# Fitting a minibinder to a CBS domain protein

The surface this binder covers, on a CBS domain-containing protein from Bacteroidota, is mostly helical. One stretch offers isoleucine and phenylalanine side chains, another offers methionine, leucine and valine, and charged residues lie between and around them. The binder is a chain of 84 residues with three helices.

Target sequence: MENITVILEQKQPHFNRISPQSTVSDALCRMACLQADYLIVMDEDDQFLGLITDHDIATRVIFHNKDFHAVTVRSVMNTQLPIAETAQSVEDCMKLMKSHHVRYIPVFREHSFAGIISAQDILEEAVRQRQDIFDENVERGRALSNPY

Starting binder sequence: MKKKKKMEKNKKKAIKLLKEMLKAYKRKNFKKLKKFYKKYQKVSDKIFDKVMDSVDDDLEELLEIYNQSPKAFREFLVIIAKLN

Structure prediction before any mutation:
Amino acid sequence: MENITVILEQKQPHFNRISPQSTVSDALCRMACLQADYLIVMDEDDQFLGLITDHDIATRVIFHNKDFHAVTVRSVMNTQLPIAETAQSVEDCMKLMKSHHVRYIPVFREHSFAGIISAQDILEEAVRQRQDIFDENVERGRALSNPY
Amino acid sequence: MKKKKKMEKNKKKAIKLLKEMLKAYKRKNFKKLKKFYKKYQKVSDKIFDKVMDSVDDDLEELLEIYNQSPKAFREFLVIIAKLN
Repeated sequence: MENITVILEQKQPHFNRISPQSTVSDALCRMACLQADYLIVMDEDDQFLGLITDHDIATRVIFHNKDFHAVTVRSVMNTQLPIAETAQSVEDCMKLMKSHHVRYIPVFREHSFAGIISAQDILEEAVRQRQDIFDENVERGRALSNPY
Repeated sequence: MKKKKKMEKNKKKAIKLLKEMLKAYKRKNFKKLKKFYKKYQKVSDKIFDKVMDSVDDDLEELLEIYNQSPKAFREFLVIIAKLN
């Protein structure tokens, strides 16, 4: 199975970040603008603090009828996700997701935050690789025969 | 075919539960909202488990079905954000 570095290089996590001092209202607006299901919580020194997801906001704020403009990202963010190293495989991340019932894994390279791998990222990459294999087989077949 | 049909059934159930969640939110019935969300999570987990176990099958088709409930959940949150 592939190394997760390929998937991480396709992502731009700096566009999906938010400050821990921001409000949940700010987080929802940013998620809507980016069409994103989560934001990476980072401090002013670019240190990874946690992840805030749409489900975190739903369960910790919306379902408790809290004021979106008063609740901070820090008070809602998830800091308890299992983590992976960049050298680990896609298969390793899938096992972590299944065993911990999570869909996001923070990834580090020697104590430095490298990004987020999501279940969605893995599935999309699997589709791309199957499509590439199919396209190569079709082109090989076309070179030997051209039925249309 | 049997995997796709079951995933479609669960996807439709998930979307129905999101509609019930929105109704419950508009009525400020947070007990019902939490109850429907718990059911939504169970159905969403079934869909997720199926697609993750099928990585080497008709994944593109199954992924399209899988993506519909998370997209609907994002739409639910957008609606709630606009109400506040």

All structures and binding outcomes here come from computed predictions, and none is measured.

## Trial 1: Isoleucine in place of Asn84

Problem: What comes of isoleucine in place of Asn84, the binder's last residue?

Solution: The variant scores below the starting design, so Asn84 stays. Either side chain rests against the target's Phe68, and the contacts do not explain the drop.

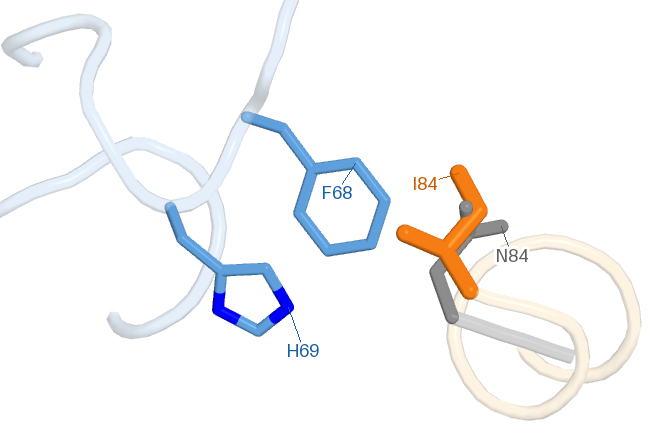
Isoleucine (orange) in place of Asn84 (gray), with the target's Phe68 and His69 (blue). Here and below, any dashes link polar atoms that lie close in one sampled model; the description keeps to bonds found in a majority of the models.

## Trial 2: Aspartate in place of Ser44

Problem: How does the binder fare with aspartate in place of Ser44, in its second helix?

Solution: It scores above the start and becomes the best design so far. Serine's hydrogen bonds to the target's Arg103 give way to a salt bridge, alongside the one from binder Asp45. A second negative charge probably suits this positive spot. Binder Val55 also gains a backbone hydrogen bond to the target's Arg130.

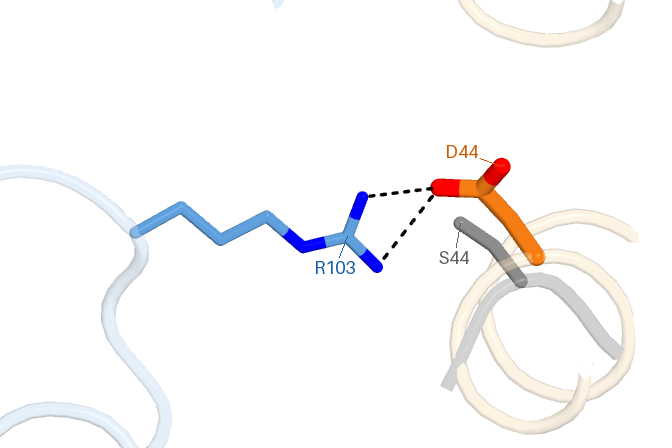
Aspartate in place of Ser44, with the target's Arg103.

## Trial 3: Valine in place of Leu77, methionine in place of Val78

Problem: What happens with valine in place of Leu77 and methionine in place of Val78, in the binder's third helix?

Solution: The pair scores above the best design so far and is carried forward. Position 77 stays against target Asp54 and trades Leu28 for Ile62. Where Val78 only grazes target Ala32, the longer methionine lies against both Met31 and Ala32. Better nonpolar packing may outweigh the loss of binder Asp44's salt bridge, though neither swap can be credited alone.

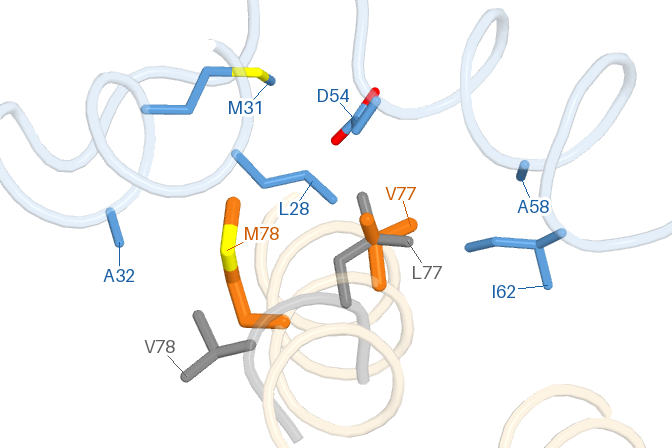
Valine in place of Leu77 and methionine in place of Val78, with the target's Leu28, Met31, Ala32, Asp54 and Ile62.

## Trial 4: Glutamate in place of Phe48, tryptophan in place of Asp58

Problem: What about glutamate in place of Phe48, in the binder's second helix, with tryptophan in place of Asp58, in its third?

Solution: This variant scores far below the best design so far and is dropped. Phe48 normally sits against target Arg103 and Ala119, while Asp58 just brushes Arg130. The variant cannot be placed reliably on the target, so its contacts are unknown. Replacing a packed ring with a charge is a plausible cost, but the tryptophan may contribute.

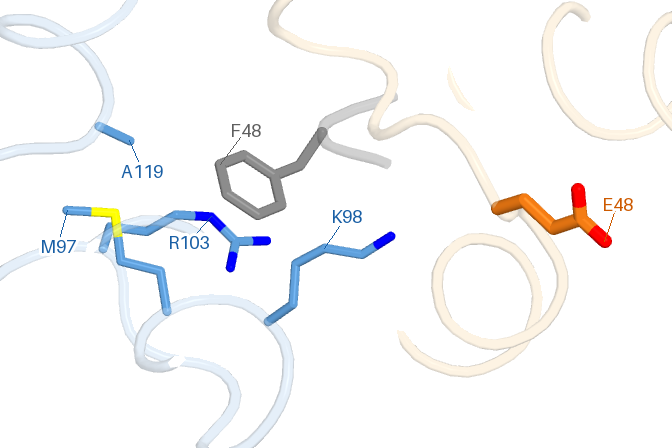
Glutamate in place of Phe48, laid onto the earlier design's pose, with the target's Met97, Lys98, Arg103 and Ala119.

## Trial 5: Valine in place of Phe73, threonine in place of Arg74

Problem: How do valine in place of Phe73 and threonine in place of Arg74 fare in the binder's third helix?

Solution: Together they score far below the best design so far, and neither is kept. Valine retains the ring's contacts with target Asp54 and His55 but misses Ala58. Threonine hydrogen-bonds to target Asp54, giving up arginine's contact with Gln35 and salt bridge with Asp37. The shorter side chains may leave this surface underfilled, despite contacts gained elsewhere.

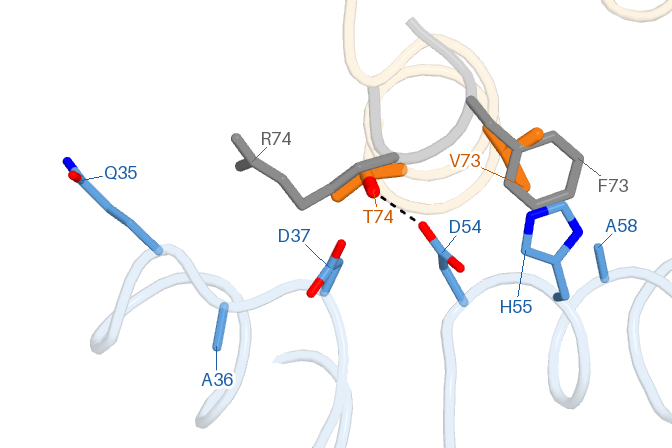
Valine in place of Phe73 and threonine in place of Arg74, with the target's Gln35, Asp37, Asp54, His55 and Ala58.

## Trial 6: Phenylalanine in place of Tyr66

Problem: What does phenylalanine in place of Tyr66 do in the binder's third helix?

Solution: It scores about level with the best design so far, which keeps its tyrosine. Both rings lean on the target's Leu123, suggesting that the hydroxyl adds little.

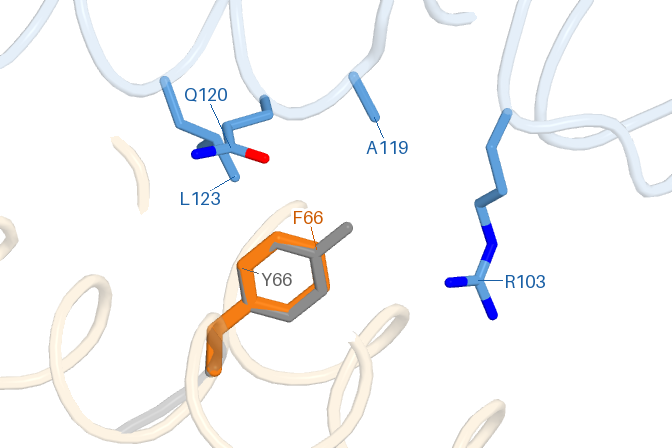
Phenylalanine in place of Tyr66, with the target's Arg103, Ala119, Gln120 and Leu123.

## Trial 7: Isoleucine in place of Asp57

Problem: What follows from isoleucine in place of Asp57, in the loop between the binder's second and third helices?

Solution: The swap scores below the best design so far and is set aside. The backbone hydrogen bond to target Arg130 survives, so the cost may lie in the side chain. Aspartate often suits turns and complements a nearby arginine, whereas isoleucine is branched and uncharged.

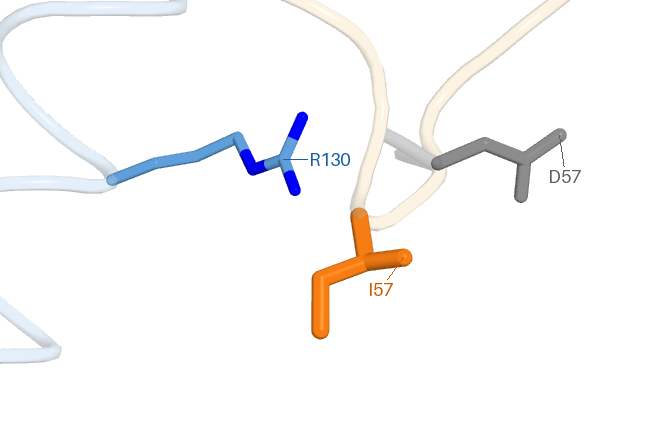
Isoleucine in place of Asp57, with the target's Arg130 and the old binder laid onto the new pose.

## Trial 8: Swaps at Tyr25, Met52, Asp57 and Phe73

Problem: Across the binder's three helices and a loop, what comes of phenylalanine in place of Tyr25, leucine in place of Met52, glutamate in place of Asp57 and tyrosine in place of Phe73?

Solution: Scoring far below the best design so far, the set is discarded. Position 25 still meets target Ile62, but 52 loses Leu123, 57 loses its bond to Arg130, and 73 loses Ala58. Unchanged binder residues also lose contacts with target His55, Ile62 and Phe63. The fit seems to loosen in several places, and no single swap can be blamed.

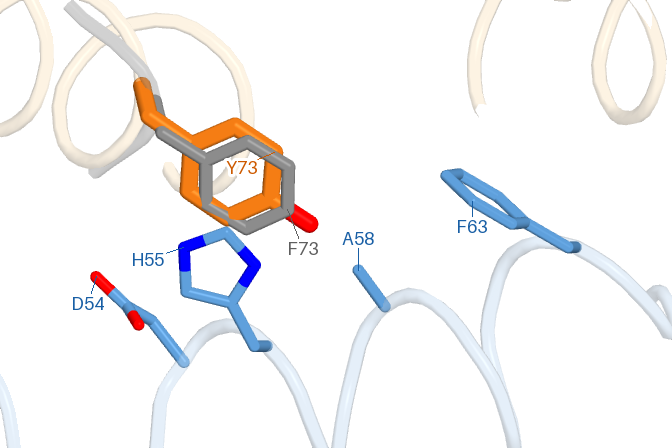
Tyrosine in place of Phe73, with the target's Asp54, His55, Ala58 and Phe63.

## Trial 9: Lysine in place of Asp57

Problem: How does the binder respond to lysine in place of Asp57, in the loop before its third helix?

Solution: It scores below the best design so far, and aspartate remains. The backbone hydrogen bond to target Arg130 dwindles to a glancing contact, although binder Asp44 regains its salt bridge. Repulsion from Arg130 may play a part, but isoleucine's similar result points to the loss of aspartate itself.

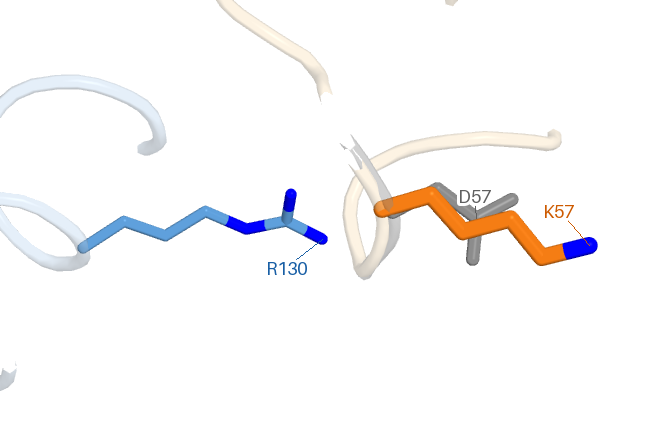
Lysine in place of Asp57, with the target's Arg130.

## Trial 10: Isoleucine in place of Met21, aspartate in place of Glu64

Problem: What results from isoleucine in place of Met21, in the binder's first helix, and aspartate in place of Glu64, in its third?

Solution: The two score below the best design so far and are left behind. Position 21 still touches target Phe63, and position 64 has no lasting contact either way. However, binder Lys34, Tyr37 and Val77 lose their packing against target Phe63, His55 and Ile62, respectively. The branched isoleucine might unsettle this cluster, but it is not tested alone.

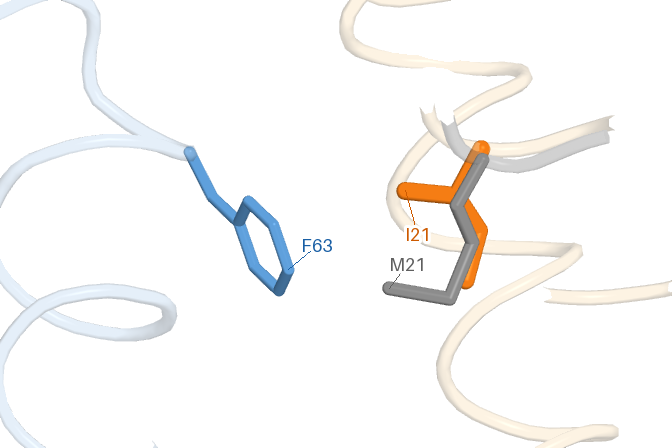
Isoleucine in place of Met21, with the target's Phe63.

## Trial 11: Phenylalanine in place of Glu64

Problem: Where does phenylalanine in place of Glu64, in the third helix, leave the binder?

Solution: It scores about even with the best design so far, so Glu64 stays. Neither side chain engages the target consistently, which may explain the indifference. Elsewhere, binder Asp44 recovers its salt bridge with target Arg103, while binder Asp57 loses its bond to Arg130.

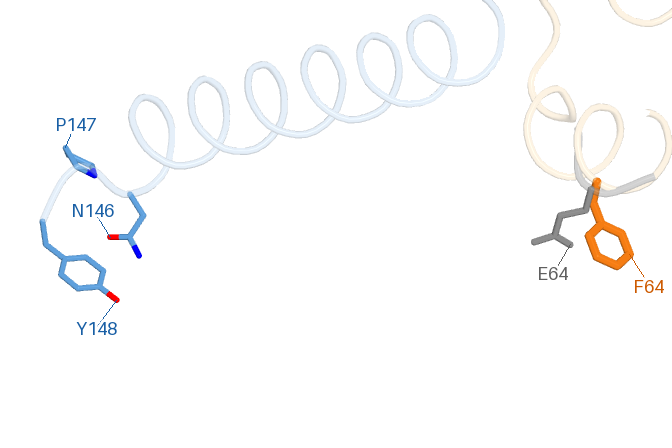
Phenylalanine in place of Glu64, with the target's Asn146, Pro147 and Tyr148.

## Trial 12: Glutamine in place of Met52, aspartate in place of Glu64

Problem: What happens with glutamine in place of Met52, in the binder's second helix, plus aspartate in place of Glu64, in its third?

Solution: The pair scores much like the best design so far and is not adopted. Glutamine keeps methionine's contact with target Met94 but not Leu123, and position 64 remains unengaged. Binder Asp53 loses its salt bridge with target Lys98, while binder Phe48 and Met78 pick up target Met94 and Leu28. Gains and losses may cancel.

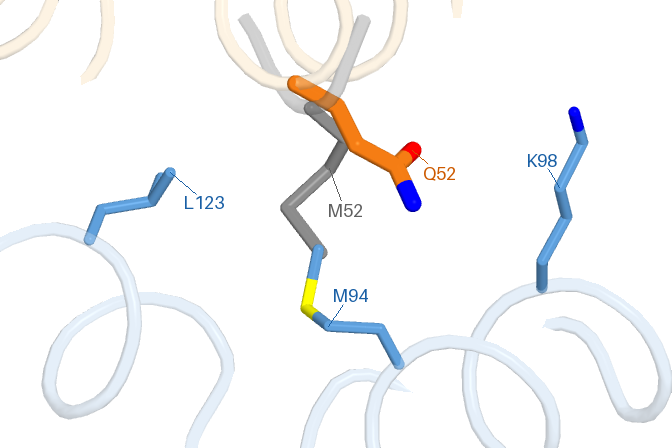
Glutamine in place of Met52, with the target's Met94, Lys98 and Leu123.

## Trial 13: Methionine in place of Tyr66

Problem: How does methionine in place of Tyr66 fare in the binder's third helix?

Solution: The variant scores roughly level with the best design so far, and Tyr66 is retained. Methionine meets target Leu123 as tyrosine and phenylalanine do, so this contact does not appear to need a ring.

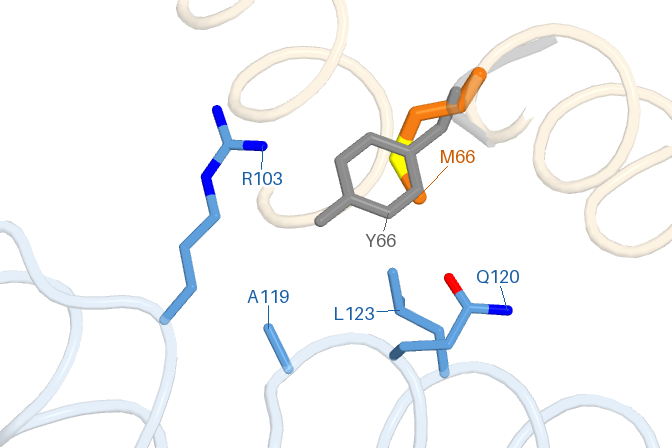
Methionine in place of Tyr66, with the target's Arg103, Ala119, Gln120 and Leu123.

## Trial 14: Swaps at Gln41, Asn67, Pro70 and Arg74

Problem: What comes of methionine in place of Gln41, in the binder's second helix, with isoleucine in place of Asn67, arginine in place of Pro70 and phenylalanine in place of Arg74, in its third?

Solution: The combination scores above the best design so far, and all four swaps are carried forward. Met41 brushes target His55, where glutamine has no stable contact, and Ile67 firms up asparagine's faint touch on target Gln120. Pro70 only grazes target Asp54, whereas Arg70 hydrogen-bonds to Tyr104, albeit near the like charge of Arg103. Phe74 gives up the salt bridge with target Asp37 but covers Met31 and Ala36 as well as Gln35 and Asp37.

Binder Asp44 regains its salt bridge, while Asp57, Val77 and Met78 each shed a contact. Broader packing could help, as could removing proline from a helix, but their shares cannot be separated.

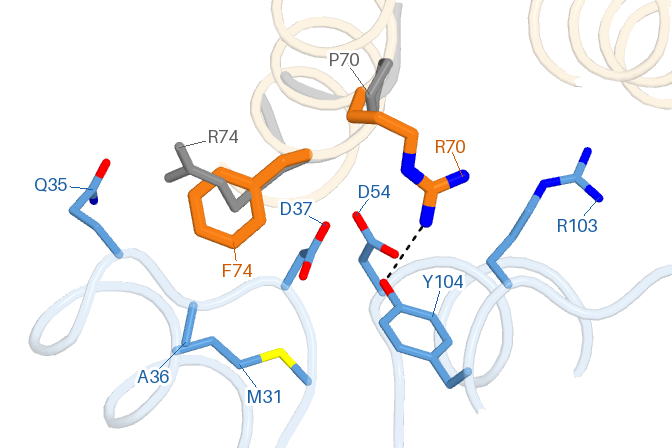
Phenylalanine in place of Arg74 and arginine in place of Pro70, with the target's Met31, Gln35, Asp37, Arg103 and Tyr104.

## Trial 15: Tryptophan in place of Phe30

Problem: What does tryptophan in place of Phe30 do in the binder's second helix?

Solution: It scores on a par with the best design so far, which keeps Phe30. The larger ring holds on to target Asn65 but leaves Phe63, a loss perhaps cushioned by the other binder residues around Phe63.

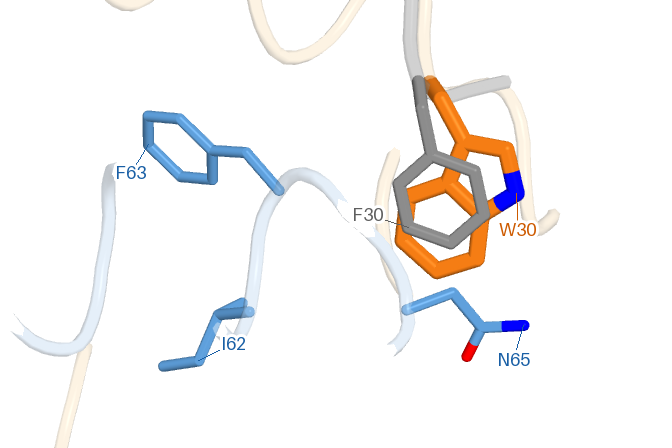
Tryptophan in place of Phe30, with the target's Ile62, Phe63 and Asn65.

## Trial 16: Arginine in place of Lys28, glutamate in place of Asp56

Problem: What follows from arginine in place of Lys28 and glutamate in place of Asp56, both in binder loops?

Solution: The pair scores about the same as the best design so far and is not kept. Arginine turns lysine's light touch on target Asn65 into a hydrogen bond, and position 56 retains its backbone bond to target Arg130. Both swaps preserve charge, and one added bond may be worth little here.

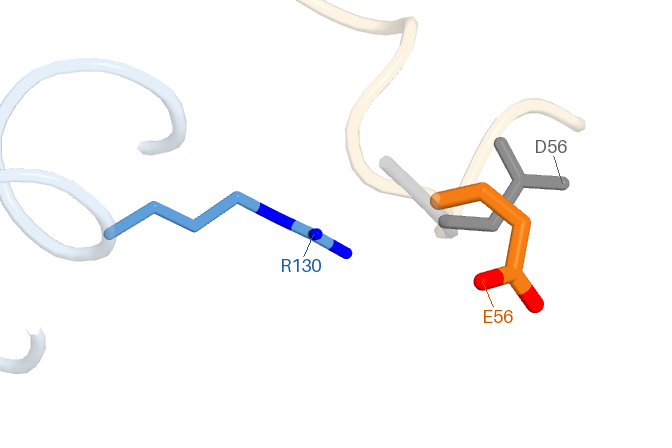
Glutamate in place of Asp56, with the target's Arg130.

## What this target wants from a binder

The best design overall comes from trial 14 and carries Met41, Asp44, Ile67, Arg70, Phe74, Val77 and Met78. It scores far above the start, with a confidently predicted interface.

Final binder sequence: MKKKKKMEKNKKKAIKLLKEMLKAYKRKNFKKLKKFYKKYMKVDDKIFDKVMDSVDDDLEELLEIYIQSRKAFFEFVMIIAKLN

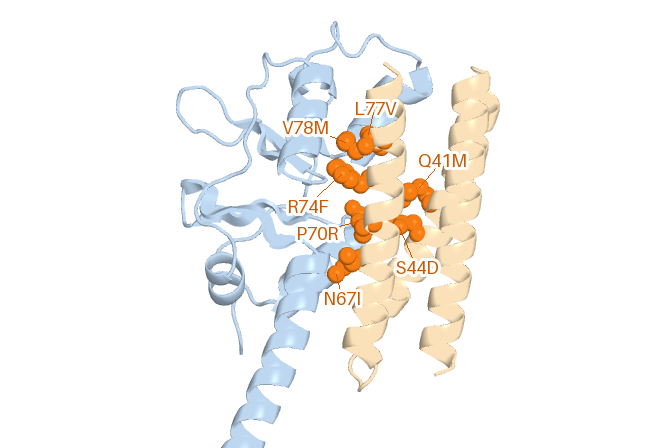
The whole final complex, with the target pale blue, the binder pale orange and side chains that differ from the start as orange spheres.

The predictions favor broad nonpolar cover. Binder Met21, Tyr25, Phe30, Leu33, Tyr37 and Ile80 surround target Ile62 and Phe63, while binder Phe48, Val51, Met52, Leu59 and Leu63 line the target helix bearing Ala119, Leu123 and Val127. Binder Phe73 and Val77 meet the region of target Asp54, and binder Phe74 and Met78 that of target Met31 and Ala32.

They also favor acidic side chains near the target's arginines: aspartate at binder positions 44 and 45 for Arg103, and at 57 near Arg130. Binder positions 30, 64 and 66 tolerate the single swaps tried. The predictions argue against isoleucine or lysine at 57 and isoleucine at 84. They also counsel caution in replacing binder Met21 and especially Phe48 or Phe73, although that evidence comes only from combined swaps.